Designing a Minibinder for a NifU N-terminal Domain-Containing Protein

The target is a NifU N-terminal domain-containing protein from an Anaerolineales bacterium, possibly just one domain of it. Its binding site is made mostly of loops, with a few helix and strand residues alongside.

Target sequence: MSEYIEIEADSSDDPAGGHIRTNLNLTEPGQVEEYRSPEAMEEGSPLAQMLAPIEGLTYLRLDGHNLLVRKEPDMPWHILVGEISAAIKEFFL

Starting binder, 89 residues long: STIQELLDFFQQYIDIFKEVLKRYKEGKVSKERFEKAYEPLKAIILYYLRKKRNEPDYKKLVEKARKLLEKNGLSKLAKEVIEELKKDQ

Predicted starting complex, target first:
Amino acid sequence: MSEYIEIEADSSDDPAGGHIRTNLNLTEPGQVEEYRSPEAMEEGSPLAQMLAPIEGLTYLRLDGHNLLVRKEPDMPWHILVGEISAAIKEFFL
Amino acid sequence: STIQELLDFFQQYIDIFKEVLKRYKEGKVSKERFEKAYEPLKAIILYYLRKKRNEPDYKKLVEKARKLLEKNGLSKLAKEVIEELKKDQ
Repeated sequence: MSEYIEIEADSSDDPAGGHIRTNLNLTEPGQVEEYRSPEAMEEGSPLAQMLAPIEGLTYLRLDGHNLLVRKEPDMPWHILVGEISAAIKEFFL
Repeated sequence: STIQELLDFFQQYIDIFKEVLKRYKEGKVSKERFEKAYEPLKAIILYYLRKKRNEPDYKKLVEKARKLLEKNGLSKLAKEVIEELKKDQ
């Protein structure tokens, strides 16, 4: 099951966040979903709602197959990527 | 068309769910895991249909989404989606 969901993050030492790519259409084609806070995510799409409680996640943009995320500077990138990946896989499985 | 593009988007999630259903029938996935896959599919469909509720083609879109679900063997889900959308009136 989870073999059908592919998730790759860019290597990033940017304290503000980075990009995560998937093999899924995350939004209605041609639409971008932007959530400027966890509170906005809580009122967003079912996927955004699933991601909202992840510690350190402060901004989420869903665009095609891609997420752009911002994070608290002290949240390690690889931890955030792991949490987001697990949540996406749990949401679709 | 926007209608067809949205239906193709739904088909992506339907295909994921059908793979879970197949594995459940094969005894490779627990009943609990199978049941956890059903609710996200329903939530996605309702969310994106509701976003279109004020568009002139909304009734056509809903009917096509219902038929898409039925074509994929998801008639119970199709009924549930229609019932939920009726509550929006």

All structures and binding effects here are inferred by computation, not observed in experiments. Each round applies mutations to the current lead, the best binder so far, and is judged against it. Residues belong to the binder unless identified as the target's.

1. How do Leu6Glu, Arg33Gly and Tyr47Phe affect affinity for the target? No discernible effect is predicted, so the starting design remains the current lead. Phe47, on helix 2, covers target Gly44, Ser45 and Pro46 as tyrosine did, suggesting that the hydroxyl is dispensable. Position 33 only grazes the target either way. On helix 1, Glu6 brings a like charge near target Glu28, perhaps offset by a new salt bridge from Lys51 to that residue.

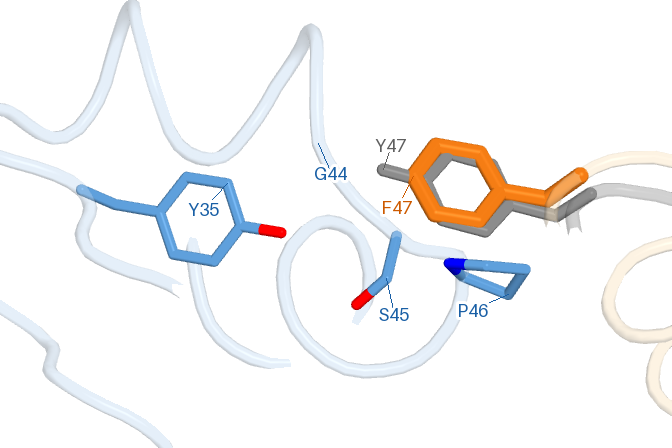
Tyr47Phe is shown with the old side chain in gray, the new one in orange, and target Tyr35, Gly44, Ser45 and Pro46 in blue. The close-ups each come from a single predicted structure, whose polar contacts are dashed; the text goes by what most predictions agree on, which may be fewer bonds.

2. What happens to binding with Ile16Glu and Tyr47Phe? It is predicted to fall sharply. Ile16, on helix 1, rests against target Phe92, whereas Glu16 hydrogen-bonds to target Ser2, and other helix 1 contacts are lost. Phe47 keeps its contacts and was tolerated in round 1, so the likelier cause is a charge replacing a hydrophobic side chain beside an aromatic ring.

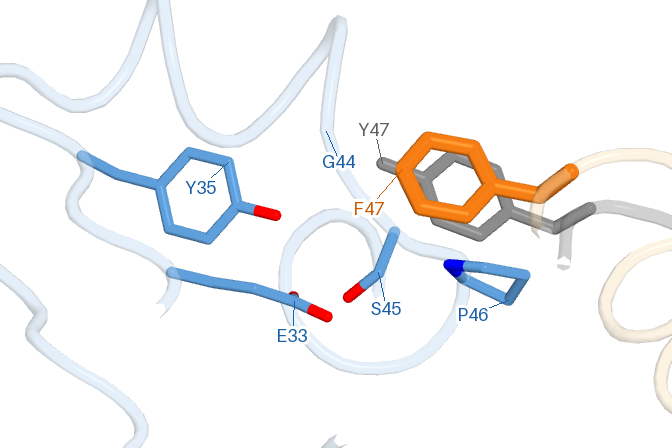
Tyr47Phe is shown with target Glu33, Tyr35 and Gly44 through Pro46.

3. Do Phe9Trp and Lys52His improve, impair or maintain binding? They are predicted to improve it, and this variant becomes the current lead. Trp9, on helix 1, lies along the target loop from Asn25 to Pro29 as phenylalanine did, but adds hydrogen bonds to the backbone of target Asn25 and Thr27. Tryptophan plausibly suits this loop because it pairs a broad ring with an NH donor. On helix 2, His52 trades a salt bridge to target Glu28 for a hydrogen bond and packing. Neither mutation can be credited alone.

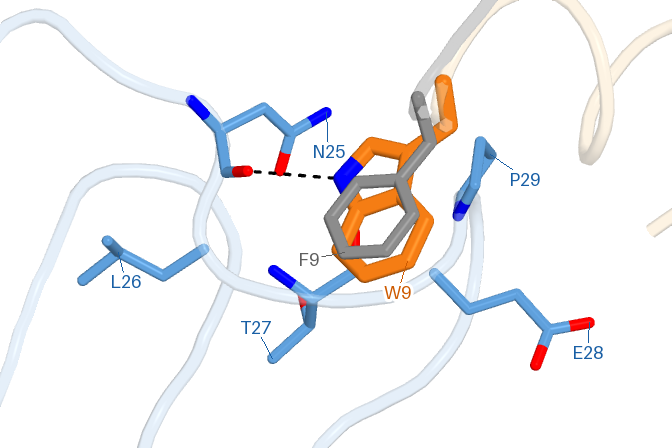
Phe9Trp is shown with target Asn25 through Pro29.

4. Would Leu6His with Gln12His make a stronger or a weaker candidate? Much weaker, by prediction. His6 largely gives up leucine's packing against target Glu28. His12, on helix 1, retains glutamine's contacts with target Leu24 and Asn25, including the backbone hydrogen bond. Trp9 loses target Leu26, but other contacts form, and these shifts do not readily explain so large a drop.

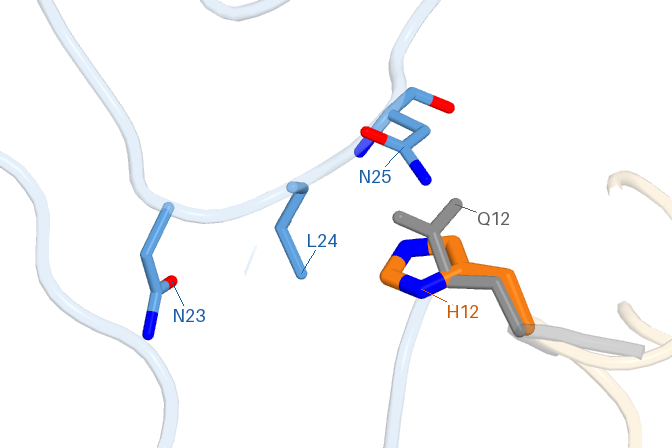
Gln12His is shown with target Asn23, Leu24 and Asn25.

5. What effect do Tyr13Glu and Ile16Phe have on affinity? Computed affinity decreases greatly. Tyr13, on helix 1, meets target Phe92 and hydrogen-bonds to the backbone of target Asn25, while Glu13 scarcely reaches either. Phe16 keeps target Leu24 but loses target Tyr4, and Gln12 loses its backbone hydrogen bond. Removing a ring from beside target Phe92 probably hurts, though extra bulk at position 16 may contribute.

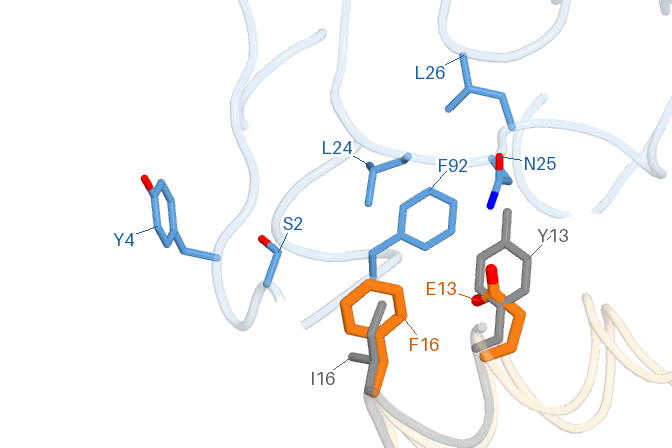
Ile16Phe and Tyr13Glu are shown with target Tyr4, Leu24, Asn25 and Phe92.

6. What happens to binding with Leu6Lys, Tyr13Phe and Pro40Ala? It is predicted to go up, and all three mutations pass into the current lead. Phe13 stays against target Phe92 without tyrosine's hydrogen bond, suggesting that the ring is what counts. Lys6 makes less contact with target Glu28 than leucine did. Ala40 meets target Phe91 as proline did, and nearby Ile44 now also reaches target Phe92. Replacing proline may let helix 2 settle better, although the individual effects cannot be separated.

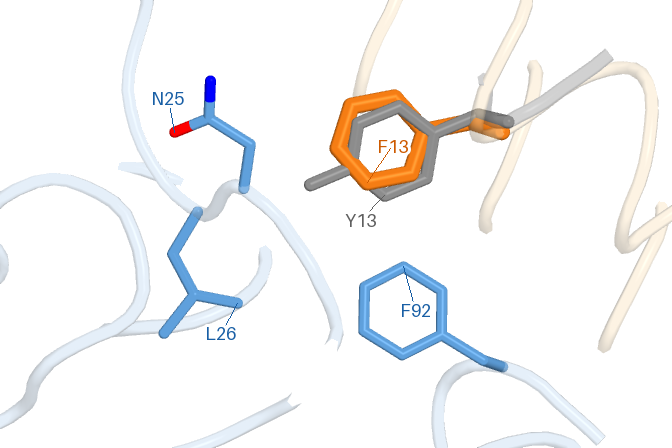
Tyr13Phe is shown with target Asn25, Leu26 and Phe92.

7. Do Glu19Gly, Tyr47Arg and His52Phe improve, impair or maintain binding? They are expected to impair it severely. The variant cannot be placed reliably on the target, so its contacts are unknown. The mutations remove the side chains that hydrogen-bond to target Tyr4 and Glu28, along with the ring covering target Gly44 through Pro46. Any of these losses could matter.

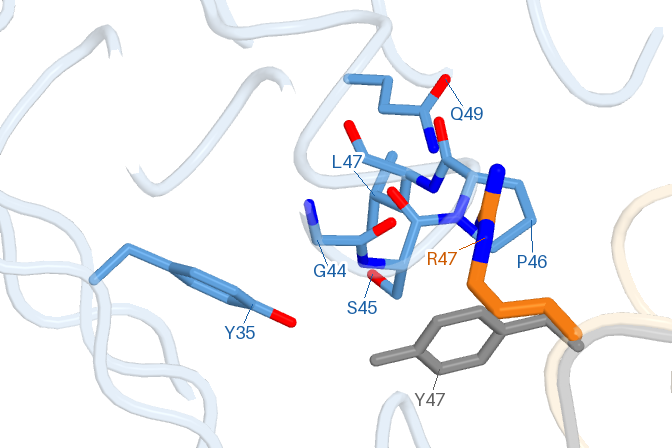
Tyr47Arg, with the variant laid onto the earlier design's pose, is shown with target Tyr35, Gly44 through Leu47, and Gln49.

8. Would the variant with Ile16Thr and Arg33Val be stronger or weaker? Far weaker, the modelling suggests. Ile16 lies against target Leu24 and Phe92, but the smaller, more polar threonine only brushes the target, and Gln12 loses its packing too. Val33, on helix 2, gains contact with target Leu93, so lost hydrophobic packing at position 16 is the more plausible cause.

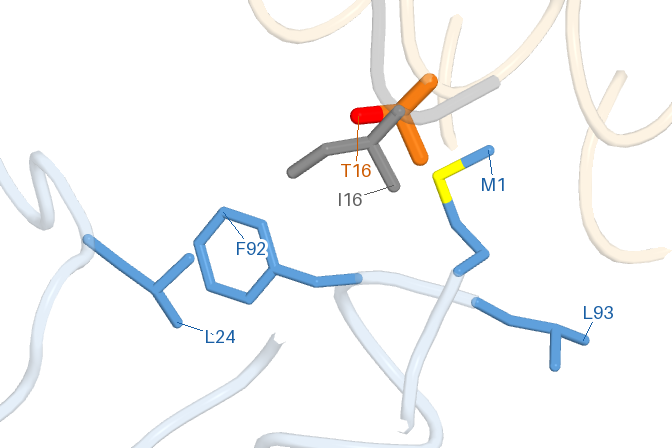
Ile16Thr is shown with target Met1, Leu24, Phe92 and Leu93.

9. How does affinity respond to Trp9Leu, Ile16Tyr and Ala40Phe? Predicted affinity decreases steeply. Leu9 loses tryptophan's backbone hydrogen bonds and its reach to target Leu26 and Pro29. Tyr16 adds contacts with target Tyr4 and Ile5, and Phe40 with target Pro46 and Phe92, yet Ile44 comes away from target Phe91. The larger rings may disturb the fit, or simply fail to make up for the missing tryptophan.

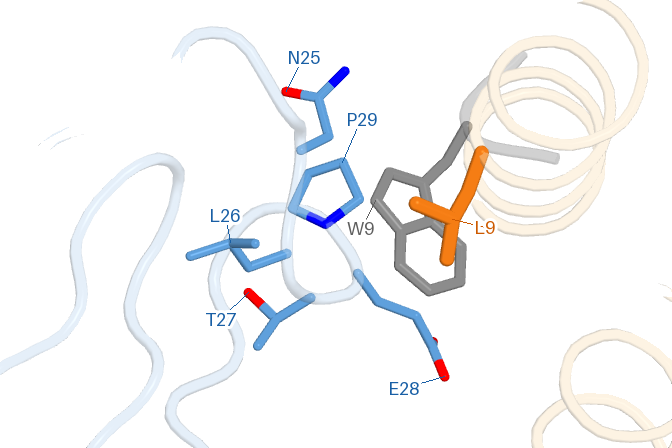
Trp9Leu is shown with target Asn25 through Pro29.

10. What happens to binding with Lys6Val, Lys18Arg and Glu83Asp? It is expected to stay put, and the current lead is kept. Val6 settles against target Glu28, while Ser1 loses target Pro29 and Glu19 loses its hydrogen bond to target Tyr4. Position 18 on helix 1 and position 83 on helix 4 make no lasting target contact before or after, which probably explains why these conservative swaps are tolerated.

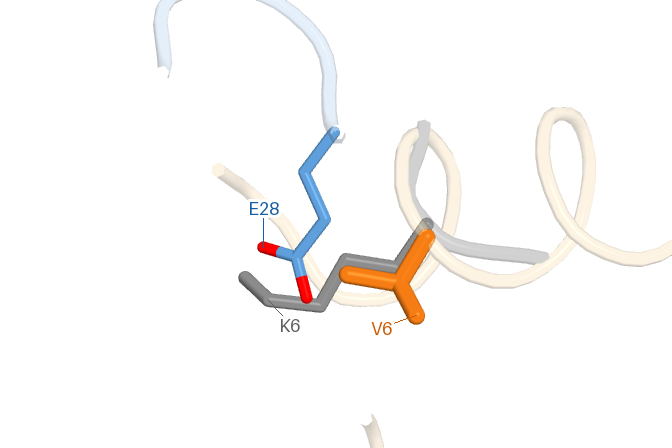
Lys6Val is shown with target Glu28.

11. Do Ser1Ala and Tyr48Arg improve, impair or maintain binding? They are predicted to impair it greatly. Tyr48, on helix 2, lies against target Glu28, Glu33 and Ser45 and hydrogen-bonds to target Glu33. Arg48 forms a salt bridge with that glutamate but keeps only the packing against target Glu28. Ala1, at the chain's tip, loosens from target Pro29. Charge pairing seems a poor substitute for the ring's fit, though the two mutations are not tested separately.

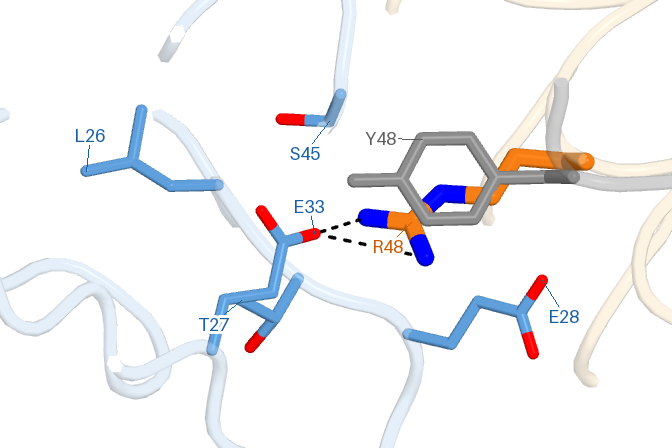
Tyr48Arg is shown with target Leu26 through Glu28, Glu33 and Ser45.

12. Would Phe13Val with Tyr47Gly give a stronger or a weaker candidate? A much weaker one, as modelled. Val13 still reaches target Phe92, but Gly47 has no side chain to cover target Gly44 through Pro46. The binder shifts on the target, and Trp9, Ile16 and Val20 each lose some contact. Losing both rings plausibly unseats it, and glycine may also loosen helix 2.

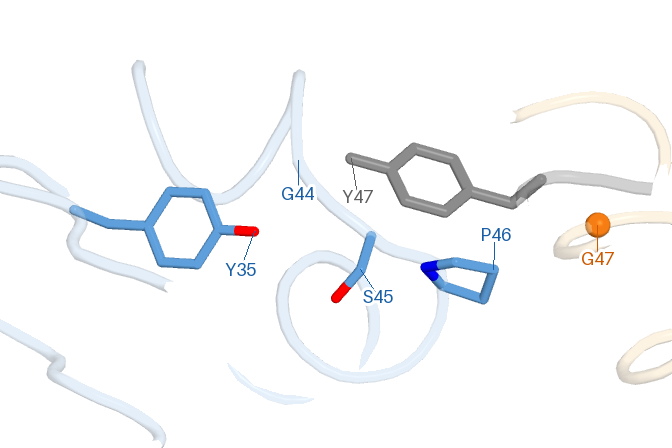
Tyr47Gly is shown with target Tyr35 and Gly44 through Pro46.

13. What is the effect of Glu19Leu and Ala40Gly on affinity? Computed affinity shows no discernible change, so the current lead stands. Leu19, on helix 1, still leans on target Tyr4 without glutamate's hydrogen bond, and Gly40 nearly loses touch with target Phe91. Neither that bond nor alanine's small contact appears essential.

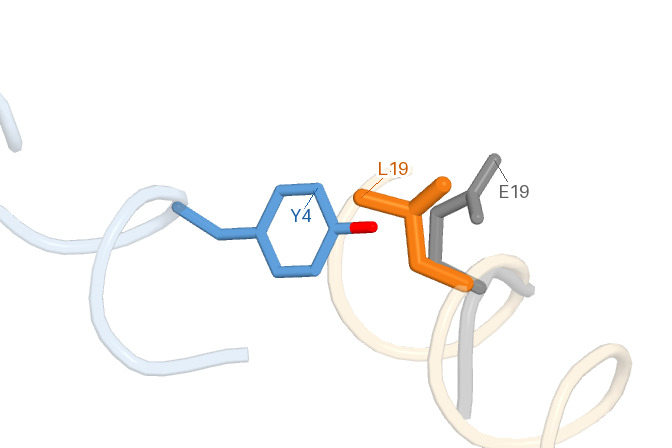
Glu19Leu is shown with target Tyr4.

14. What happens to binding with Gln12Asn, Ile16Met and Glu19Phe? It is predicted to go down. Asn12, one carbon shorter than glutamine, no longer holds target Leu24 and Asn25. Met16 keeps isoleucine's partners and adds target Tyr4, which Phe19 also touches without a hydrogen bond. Since that bond seemed expendable in round 13, lost reach at position 12 is the simplest explanation, though not a proven one.

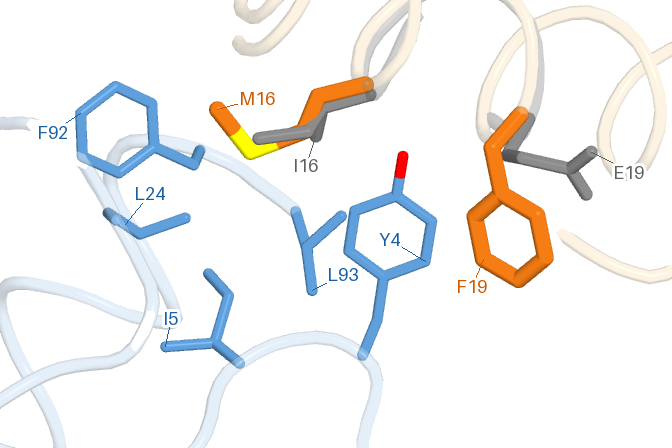
Ile16Met and Glu19Phe are shown with target Tyr4, Ile5, Leu24, Phe92 and Leu93.

15. Do Lys6Asn and Val20Trp improve, impair or maintain binding? They are expected to impair it badly. Asn6, like lysine, only skims the target. Trp20, on helix 1, keeps valine's contact with target Leu93 and adds target Met1, while Ile44 loses target Phe92. The bulky ring may disturb the fit around the target's C-terminus, but the contacts alone do not account for the size of the loss.

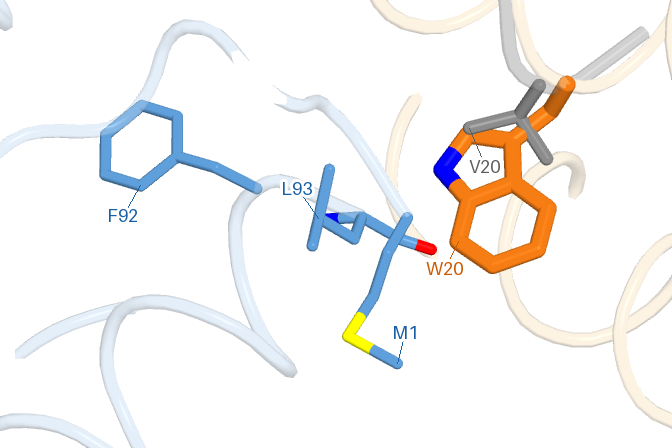
Val20Trp is shown with target Met1, Phe92 and Leu93.

16. Would the variant with Trp9Leu and Gln12Ser be stronger or weaker? Weaker, according to the prediction. As in round 9, leucine covers less of the target loop and loses the hydrogen bonds to its backbone. Ser12 hydrogen-bonds to target Asn25 but lacks glutamine's packing and backbone bond. Both smaller side chains probably loosen the hold on this loop, despite new hydrogen bonds from Ser1 and Tyr48.

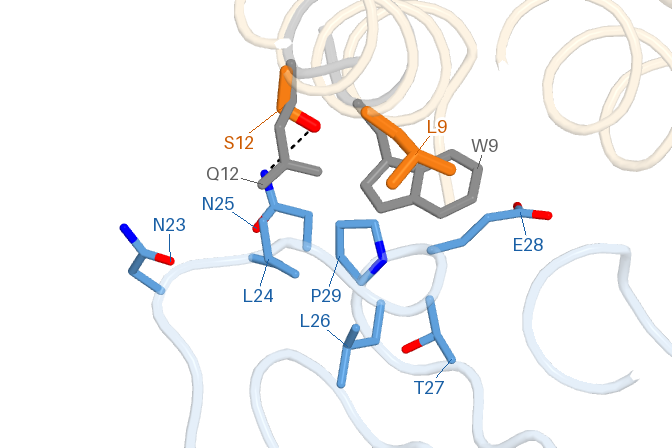
Trp9Leu and Gln12Ser are shown with target Asn23 through Pro29.

The best design overall comes from round 6 and carries Leu6Lys, Phe9Trp, Tyr13Phe, Pro40Ala and Lys52His. It is predicted to be a far better candidate than the starting binder, and its interface is modelled with confidence.

Final binder sequence: STIQEKLDWFQQFIDIFKEVLKRYKEGKVSKERFEKAYEALKAIILYYLRKHRNEPDYKKLVEKARKLLEKNGLSKLAKEVIEELKKDQ

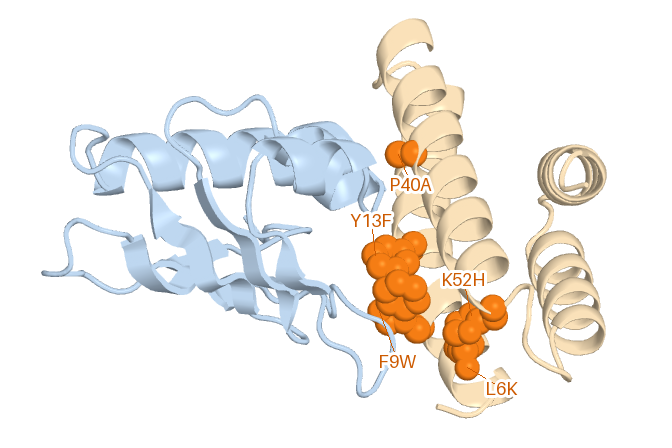
The whole final complex is shown with the target in pale blue, the binder in pale orange, and side chains that differ from the start as orange spheres.

What does this target want from a binder? Because mutations always come in groups, preferences at single positions are inferences. On helix 1, the predictions favor tryptophan at position 9 and glutamine at 12, which both cover the target loop spanning Leu24 to Pro29 and hydrogen-bond to its backbone. They also favor phenylalanine at 13, isoleucine at 16 and a compact valine at 20 against the hydrophobic patch of target Leu24, Phe92 and Leu93.

On helix 2, the predictions favor a small residue at 40, with nonpolar Ala43 and Ile44 beside it, facing target Pro46 and Phe91. They favor an aromatic ring at 47 over target Gly44 through Pro46, tyrosine at 48 toward target Glu33, and histidine at 52 toward target Glu28. Positions 6, 18, 19, 33 and 83 accept at least some substitutions.

The predictions disfavor charged or polar residues at 13 and 16, shorter side chains at 9 and 12, loss of the rings at 47 and 48, and bulky aromatics at 16, 20 and 40. An extra contact or salt bridge is not expected to make up for losing a side chain that already fits.